Substitutions in a nanobody directed at a mycobacterial DUF1330 protein

Target, a DUF1330 domain-containing protein from Mycobacteriaceae (possibly one domain of it): MHIVPTPQAAEAMVTAMPPGPFVMLNLYRIREVADYSANPELAPPAPVSGRELFERYAAGMESALAKVGAERVFVADAGGCFIGPPEERWDVIQFVRYPSLEAFIALMSSEQVQADLPHRFAMLEDSRVIPMAERPLA

Starting nanobody: DVQLVESGGGVVQPGGSLRLSCVASGYGVRALVFGWYRQAPGKEREKVAHITPLGIADYADSAKGRFTISRDESKNTVYLQMNSLRPEDTAAYYCRASYLMGPPKYWGQGTLVTVSS

This is the structural model for those sequences.
């Protein structure tokens, strides 16, 4: 289960990643039911599906992305692998383009994102967040 | 893990200045977001400022134009320069650190600032 960066990965990003534009790959495995056991004070009165919570989270994130000049450039529903381990599943895949590393860090440090993190932890069973250098199509 | 030690608090007259320091030690401190928070008696703790690993600062409205947050990577130290101090700035000041997207938050023990004539 990987829903937060390690200190090592975070430090590598800050110290070694080029400052210019990049695309962030997001792979999400979403819980059937949101799990607020780590933050019970934030739990809704009735159980909510992880997918419903994800859609609310994603809708709220649109304005936060715009504030730093970032944009969602691809989103898709997905499932099991055609080639890969038979148990591997990713429910949503999205790409977010950031104008700079500075913009990504500003977003992640913002009050809105920090307030939303417990909900992100409640809805995700697993994730991958991978920075990518976009290559021109030739 | 990460430990934070604040210093630089004290008693100062209105209009005066103080410089608070927060020395960080531990693993991964270079990737931390640092903040200064304050708590006046009978009030809730409130953000004063934060600074990202790349040095980008953000300020509460009450601090803009009077306070400056900065970081010195060679000393693992974060500063809050407080100018034009007023009695309503009287509070315990706390250093806070957090990882990007991480739940662990670290707090110092605080340093007291008193602004009075």
């Amino acid at each position: 289960m990987h829903i937060v960066p390690t200190p090592q990965a975070a430090e590598a990003m800050v110290t070694a990643m080029p400052p210019g534009p990049f695309v962030m790959l997001n792979l999400y495995r979403i819980r059937e039911v949101a799990d607020y056991s780590a933050n019970p004070e934030l739990a809704p009165p009735a159980p909510v599906s992880g997918r419903e919570l994800f859609e609310r989270y994603a809708a709220g994130m649109e304005s936060a992305l715009a504030k730093v000049g970032a944009e969602r450039v691809f989103v898709a529903d997905a499932g099991g692998c055609f080639i890969g381990p038979p148990e591997e599943r990713w429910d949503v895949i999205q790409f977010v383009r950031y104008p700079s590393l500075e913009a990504f860090i500003a977003l992640m440090s913002s009050e809105q994102v920090q307030a939303d993190l417990p909900h992100r932890f409640a809805m995700l069973e697993d994730s991958r967040v991978i920075p990518m250098a976009e290559r021109p199509l030739a | 893990d990460v430990q934070l030690v604040e210093s630089g608090g004290g008693v100062v007259q209105p209009g005066g200045s103080l410089r608070l320091s927060c020395v960080a030690s531990g693993y991964g401190v270079r990737a931390l977001v640092f903040g200064w928070y304050r708590q006046a008696p009978g009030k809730e703790r409130e953000k004063v400022a934060h600074i990202t690993p790349l040095g980008i600062a953000d300020y509460a409205d009450s601090a803009k134009g009077r306070f400056t947050i900065s970081r010195d990577e060679s000393k693992n130290t974060v500063y809050l320069q407080m100018n034009s101090l007023r009695p309503e700035d009287t509070a315990a000041y706390y250093c806070r650190a957090s990882y990007l997207m991480g739940p662990p938050k670290y707090w110092g023990q605080g340093t007291l600032v008193t602004v009075s004539s």

The site was largely helical. The binder's CDR1 lay against target Pro7, Ala10 and Glu11, its CDR2 against Val14, Leu101, Glu102 and Ile105, and its CDR3 reached Pro5, Met108 and Phe121. Binder Lys47, in the framework, formed a salt bridge with target Glu111. Numbering is sequential along each chain, without an antibody scheme.

All structures and effects on binding were computed from predictions of the interface, and none was measured. Each trial modified the template, the best design up to that point.

1. Y27N/D58E/G102Q changed binder Tyr27, which rested on target Pro7, Asp58, which had no steady contact, and Gly102, which grazed target Val4 and Leu117. Predicted affinity increased, and this became the template. Asn27 kept the Pro7 contact, while Gln102 packed against Val4 and hydrogen-bonded through its backbone to target Gln114. The added contacts may have helped, although no substitution was tested alone.

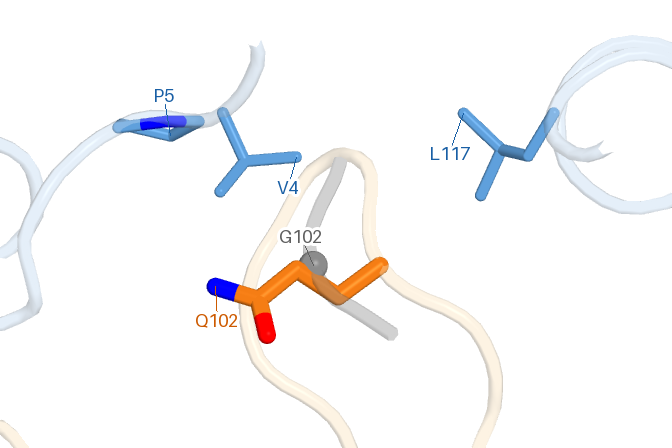
G102Q beside target Val4, Pro5 and Leu117, with the old side chain gray, the new one orange and target residues blue. Dashes in these pictures mark polar contacts in a single prediction; a bond that most other predictions lack is treated as absent in the text.

2. N27A/A31I/I56F altered binder residues touching target Pro7, Ala10 and Glu11, and Glu102, respectively. The variant scored below the template. Ala27 let go of Pro7, the two larger side chains found no new partners, and the salt bridge to target Glu111 disappeared. Extra bulk may have shifted the binder's seating.

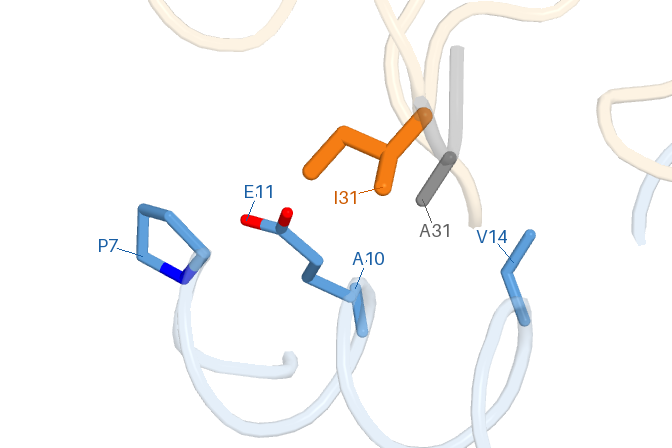
A31I with target Pro7, Ala10, Glu11 and Val14.

3. T52H/L54N replaced binder Thr52, on target Ile105, and Leu54, on target Leu101, Glu102 and Ile105. The pair was expected to reduce affinity. His52 lay against target Ser109, and Asn54 hydrogen-bonded to the Glu102 backbone but left Leu101. The Glu111 salt bridge also broke, so the new polar contacts perhaps failed to repay the losses.

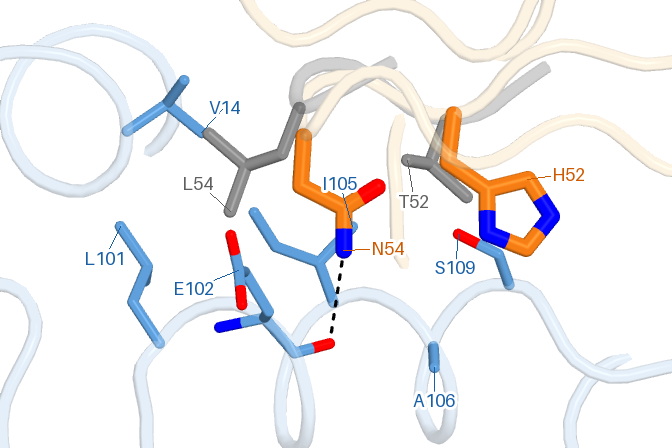
L54N and T52H near target Leu101, Glu102, Ile105 and Ser109.

4. G28N/H50V changed binder Gly28, at the fringe of target Pro7 and Glu11, and His50, which brushed target Ser109. Predicted affinity was essentially unchanged, and the template stayed. Asn28 met Pro7 and hydrogen-bonded to Glu11, while Val50 had no steady partner. An exposed hydrogen bond often gains little because it merely replaces one with water.

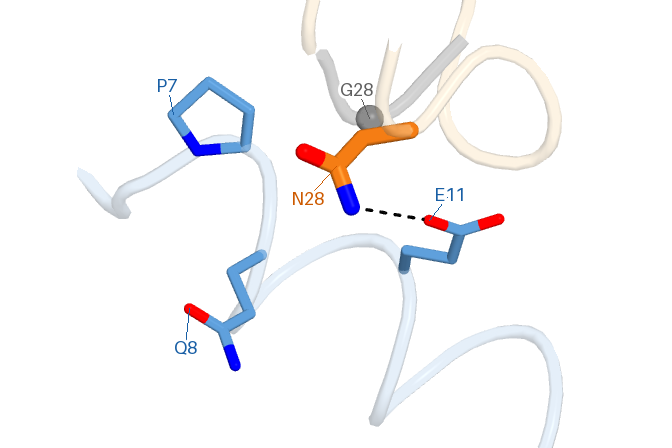
G28N next to target Pro7, Gln8 and Glu11.

5. R30K/P53W/P103S involved binder Arg30, against target Glu11, Val14 and Thr15; Pro53, against Val14 and Ile105; and Pro103, against Leu117 and Phe121. The design was expected to be a far weaker binder. It could not be placed reliably on the target, so its contacts were unknown. Removing two prolines could have loosened the loops, and tryptophan may have been too large.

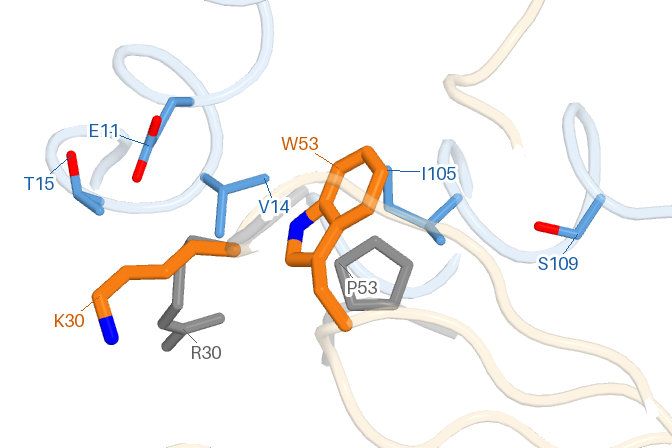
R30K and P53W with target Glu11, Val14, Thr15 and Ile105.

6. N27Y/L32A/E58D restored two starting residues and shortened binder Leu32. Of the three outgoing residues, only Asn27 steadily touched the target, at Pro7. Predicted affinity decreased. Tyr27 only skimmed Pro7, and the other two remained out of contact. The first trial's gain may therefore have involved more than Gln102, although L32A could itself have disturbed the binder's CDR1.

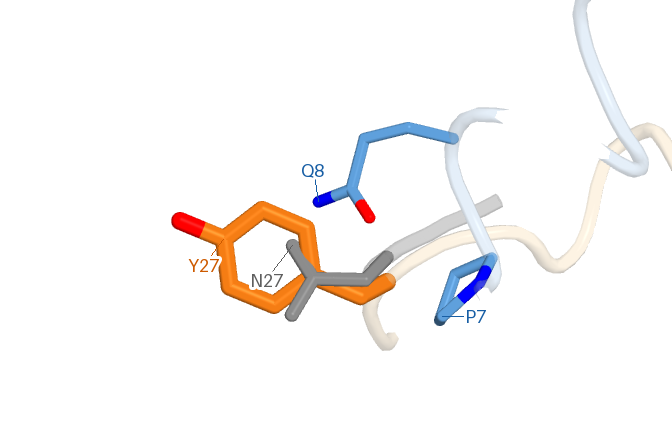
N27Y beside target Pro7 and Gln8.

7. G28K/L54R/Y99R placed positive charges at binder Gly28, near target Glu11, Leu54, on the target's Leu101 patch, and Tyr99, on target Pro7. The variant scored level with the template and was not kept. Lys28 and Arg54 formed salt bridges with target Glu11 and Glu102, respectively, and Arg54 still reached Leu101. Losing the Glu111 bridge and packing against target Ser109 and Arg120 may have cancelled these gains.

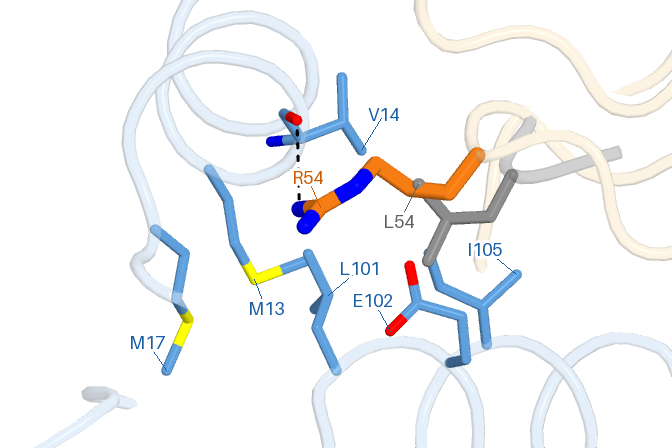
L54R among target Val14, Leu101, Glu102 and Ile105.

8. G28V/Y99F/L100S changed binder Gly28 and Tyr99, both by target Pro7, and Leu100, which lay on target Ile105. Predicted affinity fell sharply, and no dependable complex emerged. Positions 28 and 99 had accepted other residues, which cast suspicion on exchanging a hydrophobic leucine for a small polar serine.

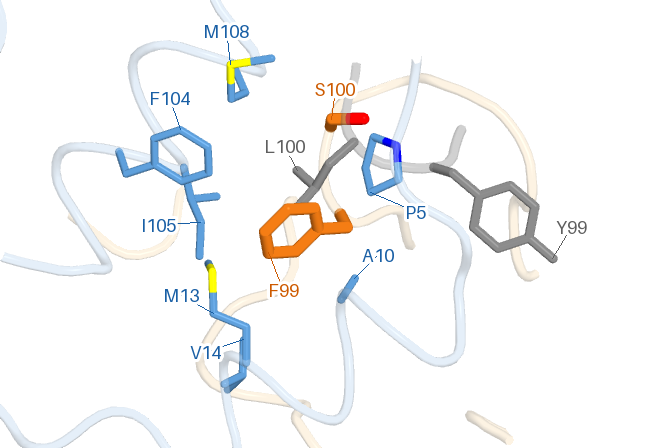
L100S and Y99F with target Ala10, Val14, Ile105 and Met108.

9. P53I/L54W enlarged adjacent binder residues that together covered target Val14, Leu101, Glu102 and Ile105. The design scored far below the template, with no trustworthy binding mode. Both designs lacking Pro53 thus fared badly, suggesting that its compact ring shaped the loop, although crowding by Trp54 was also possible.

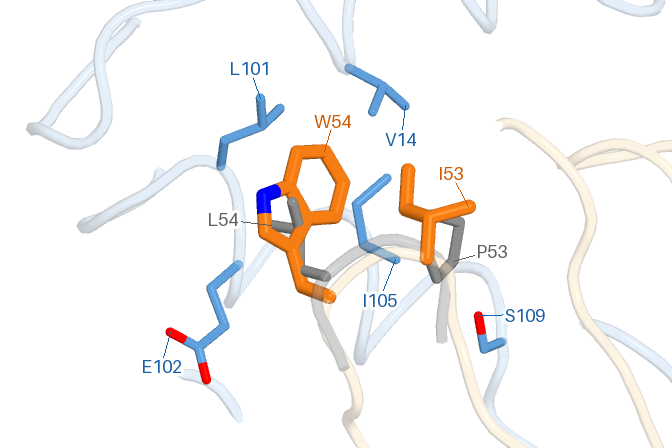
L54W and P53I near target Val14, Leu101, Glu102 and Ile105.

10. S98D/Q102K replaced binder Ser98, in slight contact with target Gln114, and Gln102, which touched target Val4 and bonded to Gln114. Expected affinity held steady, leaving the template in place. Asp98 had no lasting contact, and Lys102 kept only Val4. New bonds from the binder's CDR1 backbone to target Glu11 possibly offset the lost Gln114 bond and Glu111 bridge.

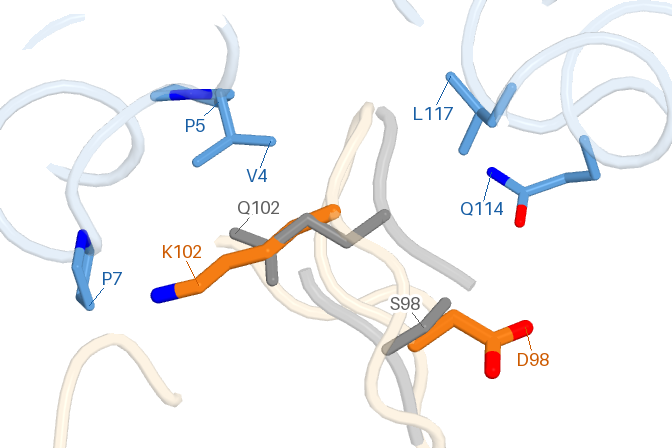
Q102K and S98D with target Val4, Pro5 and Gln114.

11. Y99W/P104D altered binder Tyr99, on target Pro7, and Pro104, at the edge of target Gln114. The variant scored about the same and was set aside. Trp99 retained Pro7, and the binder backbone at 99 and 100 bonded to Gln114, while Asp104 made no steady contact. Some packing on target Ile105 and Arg120 was lost, perhaps evening the balance.

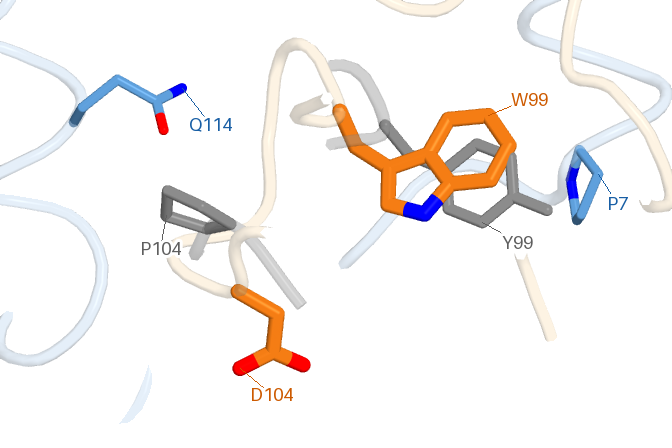
Y99W and P104D beside target Pro7 and Gln114.

12. R30P/L100K removed binder Arg30 from target Glu11, Val14 and Thr15, and Leu100 from target Ile105. These substitutions were expected to reduce affinity greatly, and the binder's position became uncertain. Lysine would have brought a charge to a nonpolar surface, and proline could have distorted CDR1. Either might have sufficed.

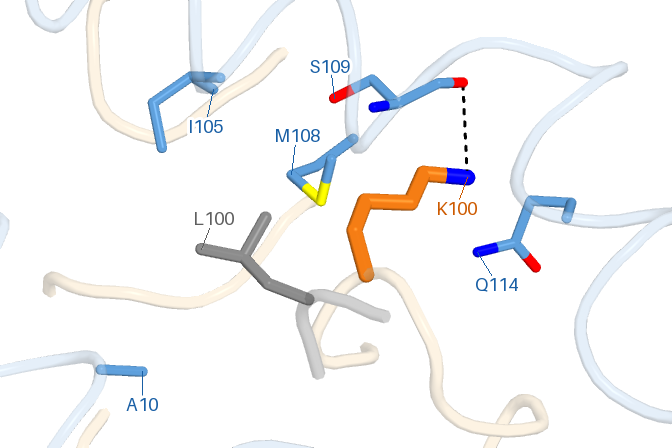
L100K among target Ala10, Ile105, Met108 and Ser109.

13. L54I/L100S changed two binder leucines that shared target Ile105, with Leu54 also touching Leu101 and Glu102. A much weaker binder was predicted. Ile54 lost Leu101, while Ser100 touched target Met108 and hydrogen-bonded to Ser109 but left Ile105. The Glu111 bridge vanished too. Every design with a polar residue at 100 had now scored far lower, implying a need for hydrophobic packing there.

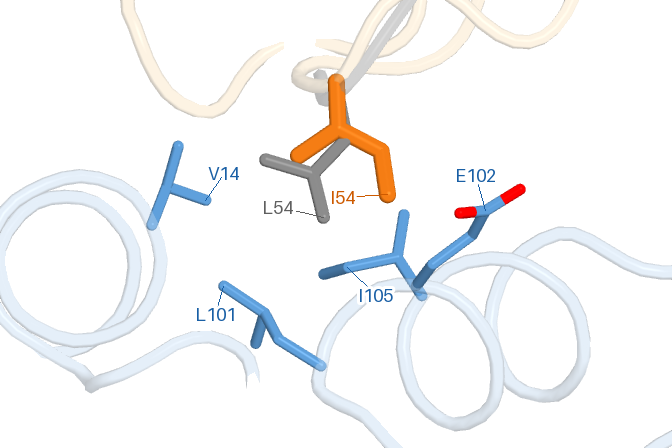
L54I with target Val14, Leu101, Glu102 and Ile105.

14. S98R/Y99H replaced binder Ser98, which scarcely reached target Gln114, and Tyr99, on target Pro7. The pair was expected to enhance affinity and became the template. Arg98 packed against Gln114 and hydrogen-bonded to both it and the target's Ser109 backbone. His99 kept Pro7, while binder Leu100 left Ile105 and lay on Met108 and Ser109. Arginine's reach and multiple donors offered a plausible explanation, though its effect was not isolated.

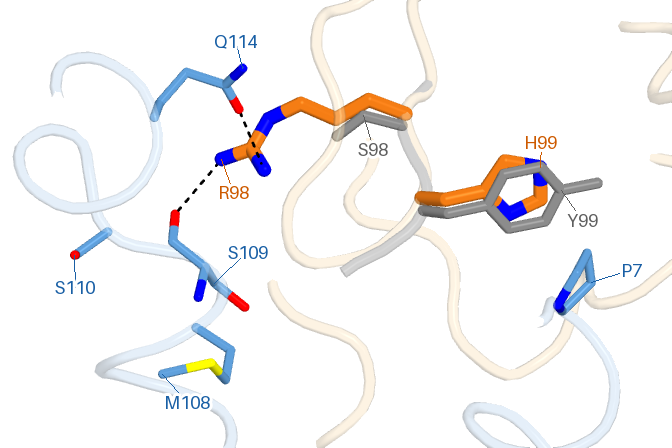
S98R and Y99H near target Pro7, Ser109 and Gln114.

15. L54F/L100V exchanged binder Leu54, on target Leu101, Glu102 and Ile105, and Leu100, on target Met108 and Ser109. Predicted affinity barely moved, and the template was retained. Phe54 added target Val14 to leucine's contacts, and Val100 still met Met108. The contrast with serine and lysine suggested that nonpolar character mattered more at 100 than exact size.

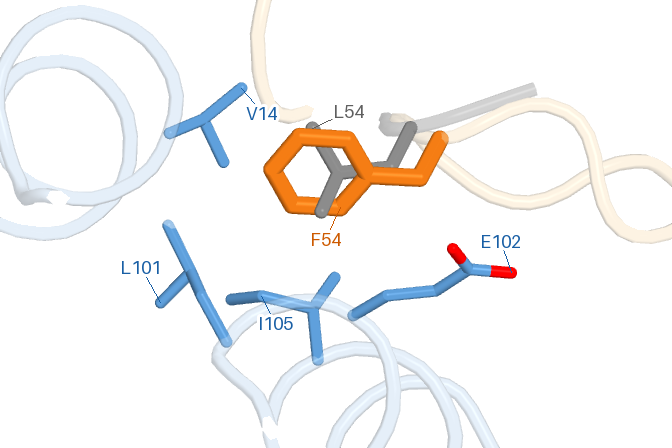
L54F against target Val14, Leu101, Glu102 and Ile105.

16. G28T/V29S changed binder Gly28 and Val29, both marginal to target Glu11, with Gly28 also near Pro7. The variant scored above the template and replaced it. Thr28 had no steady contact and Ser29 only grazed Glu11, so local contacts did not explain the gain. Elsewhere, binder Tyr37 hydrogen-bonded to target Glu111 and binder Lys105 met target Gln114, while some packing on Pro7 and Glu11 was lost. The binder may have settled differently.

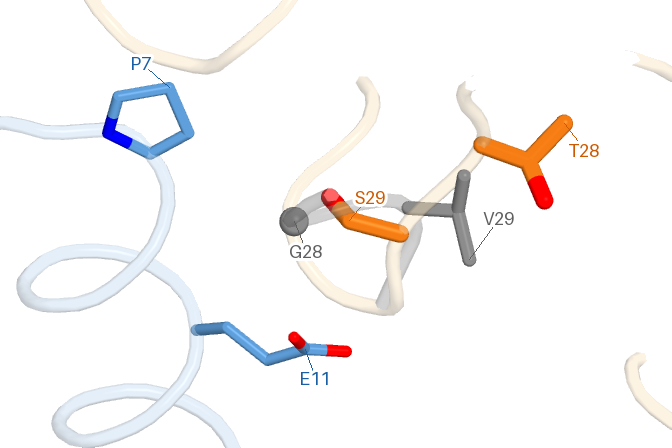
V29S and G28T beside target Pro7 and Glu11.

17. T52S/L54M replaced binder Thr52, by then on target Ser109, and Leu54, on target Leu101, Glu102 and Ile105. No appreciable change in affinity was predicted, and neither substitution was kept. Ser52 touched the helix only lightly, while Met54 preserved all of leucine's partners, as might be expected of a flexible nonpolar side chain.

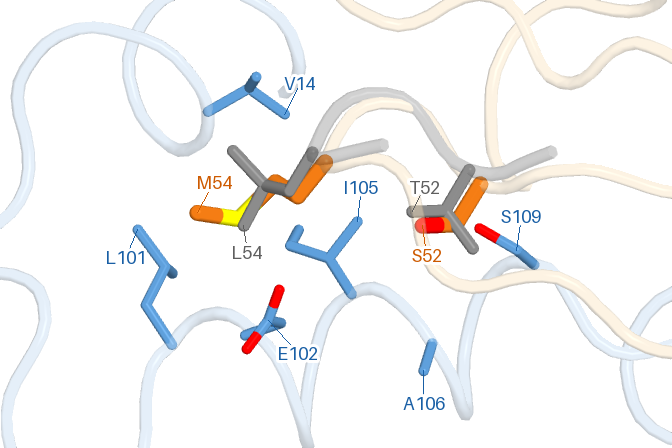
L54M and T52S with target Leu101, Glu102, Ile105 and Ser109.

The best design came from trial 16 and carried Y27N/G28T/V29S/D58E/S98R/Y99H/G102Q. Its interface was modelled with confidence, and it was expected to be a far stronger binder than the starting nanobody.

Final nanobody: DVQLVESGGGVVQPGGSLRLSCVASGNTSRALVFGWYRQAPGKEREKVAHITPLGIAEYADSAKGRFTISRDESKNTVYLQMNSLRPEDTAAYYCRARHLMQPPKYWGQGTLVTVSS

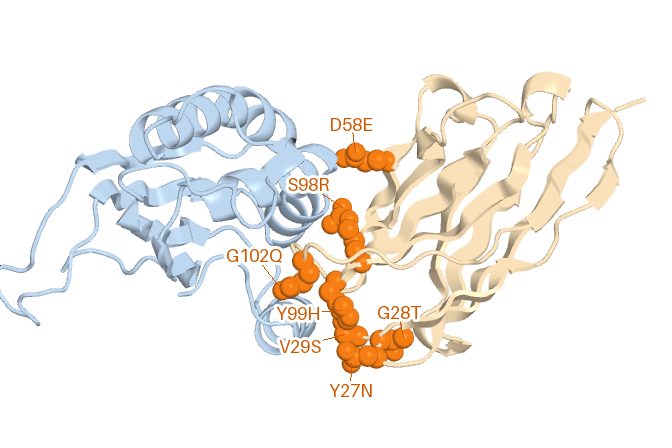
The final complex, with the target pale blue, the binder pale orange and side chains that differ from the start as orange spheres.

The predictions favored a hydrophobic center with polar contacts alongside it. Binder position 100 suited leucine or valine against target Met108, and Pro53 was best left on target Val14 and Ile105. Position 54 accepted leucine, methionine, phenylalanine or even arginine, all of which reached target Leu101. Binder Met101 and Pro103 extended the packing to target Pro5, Leu117, Arg120 and Phe121.

Among polar contacts, the favored design used binder Arg98 and Gln102 to bond to target Gln114 and the backbone of Ser109 and Pro5. Binder Tyr37, Lys47 and Arg96 surrounded target Glu111 with donors and positive charge, and binder Arg30 lay along target Glu11. Extra bonds from binder position 28 to Glu11 brought no evident benefit. The predictions argued against serine or lysine at binder position 100, bulky replacements for Pro53 and loss of Arg30, with the caution that each was tested only alongside other substitutions.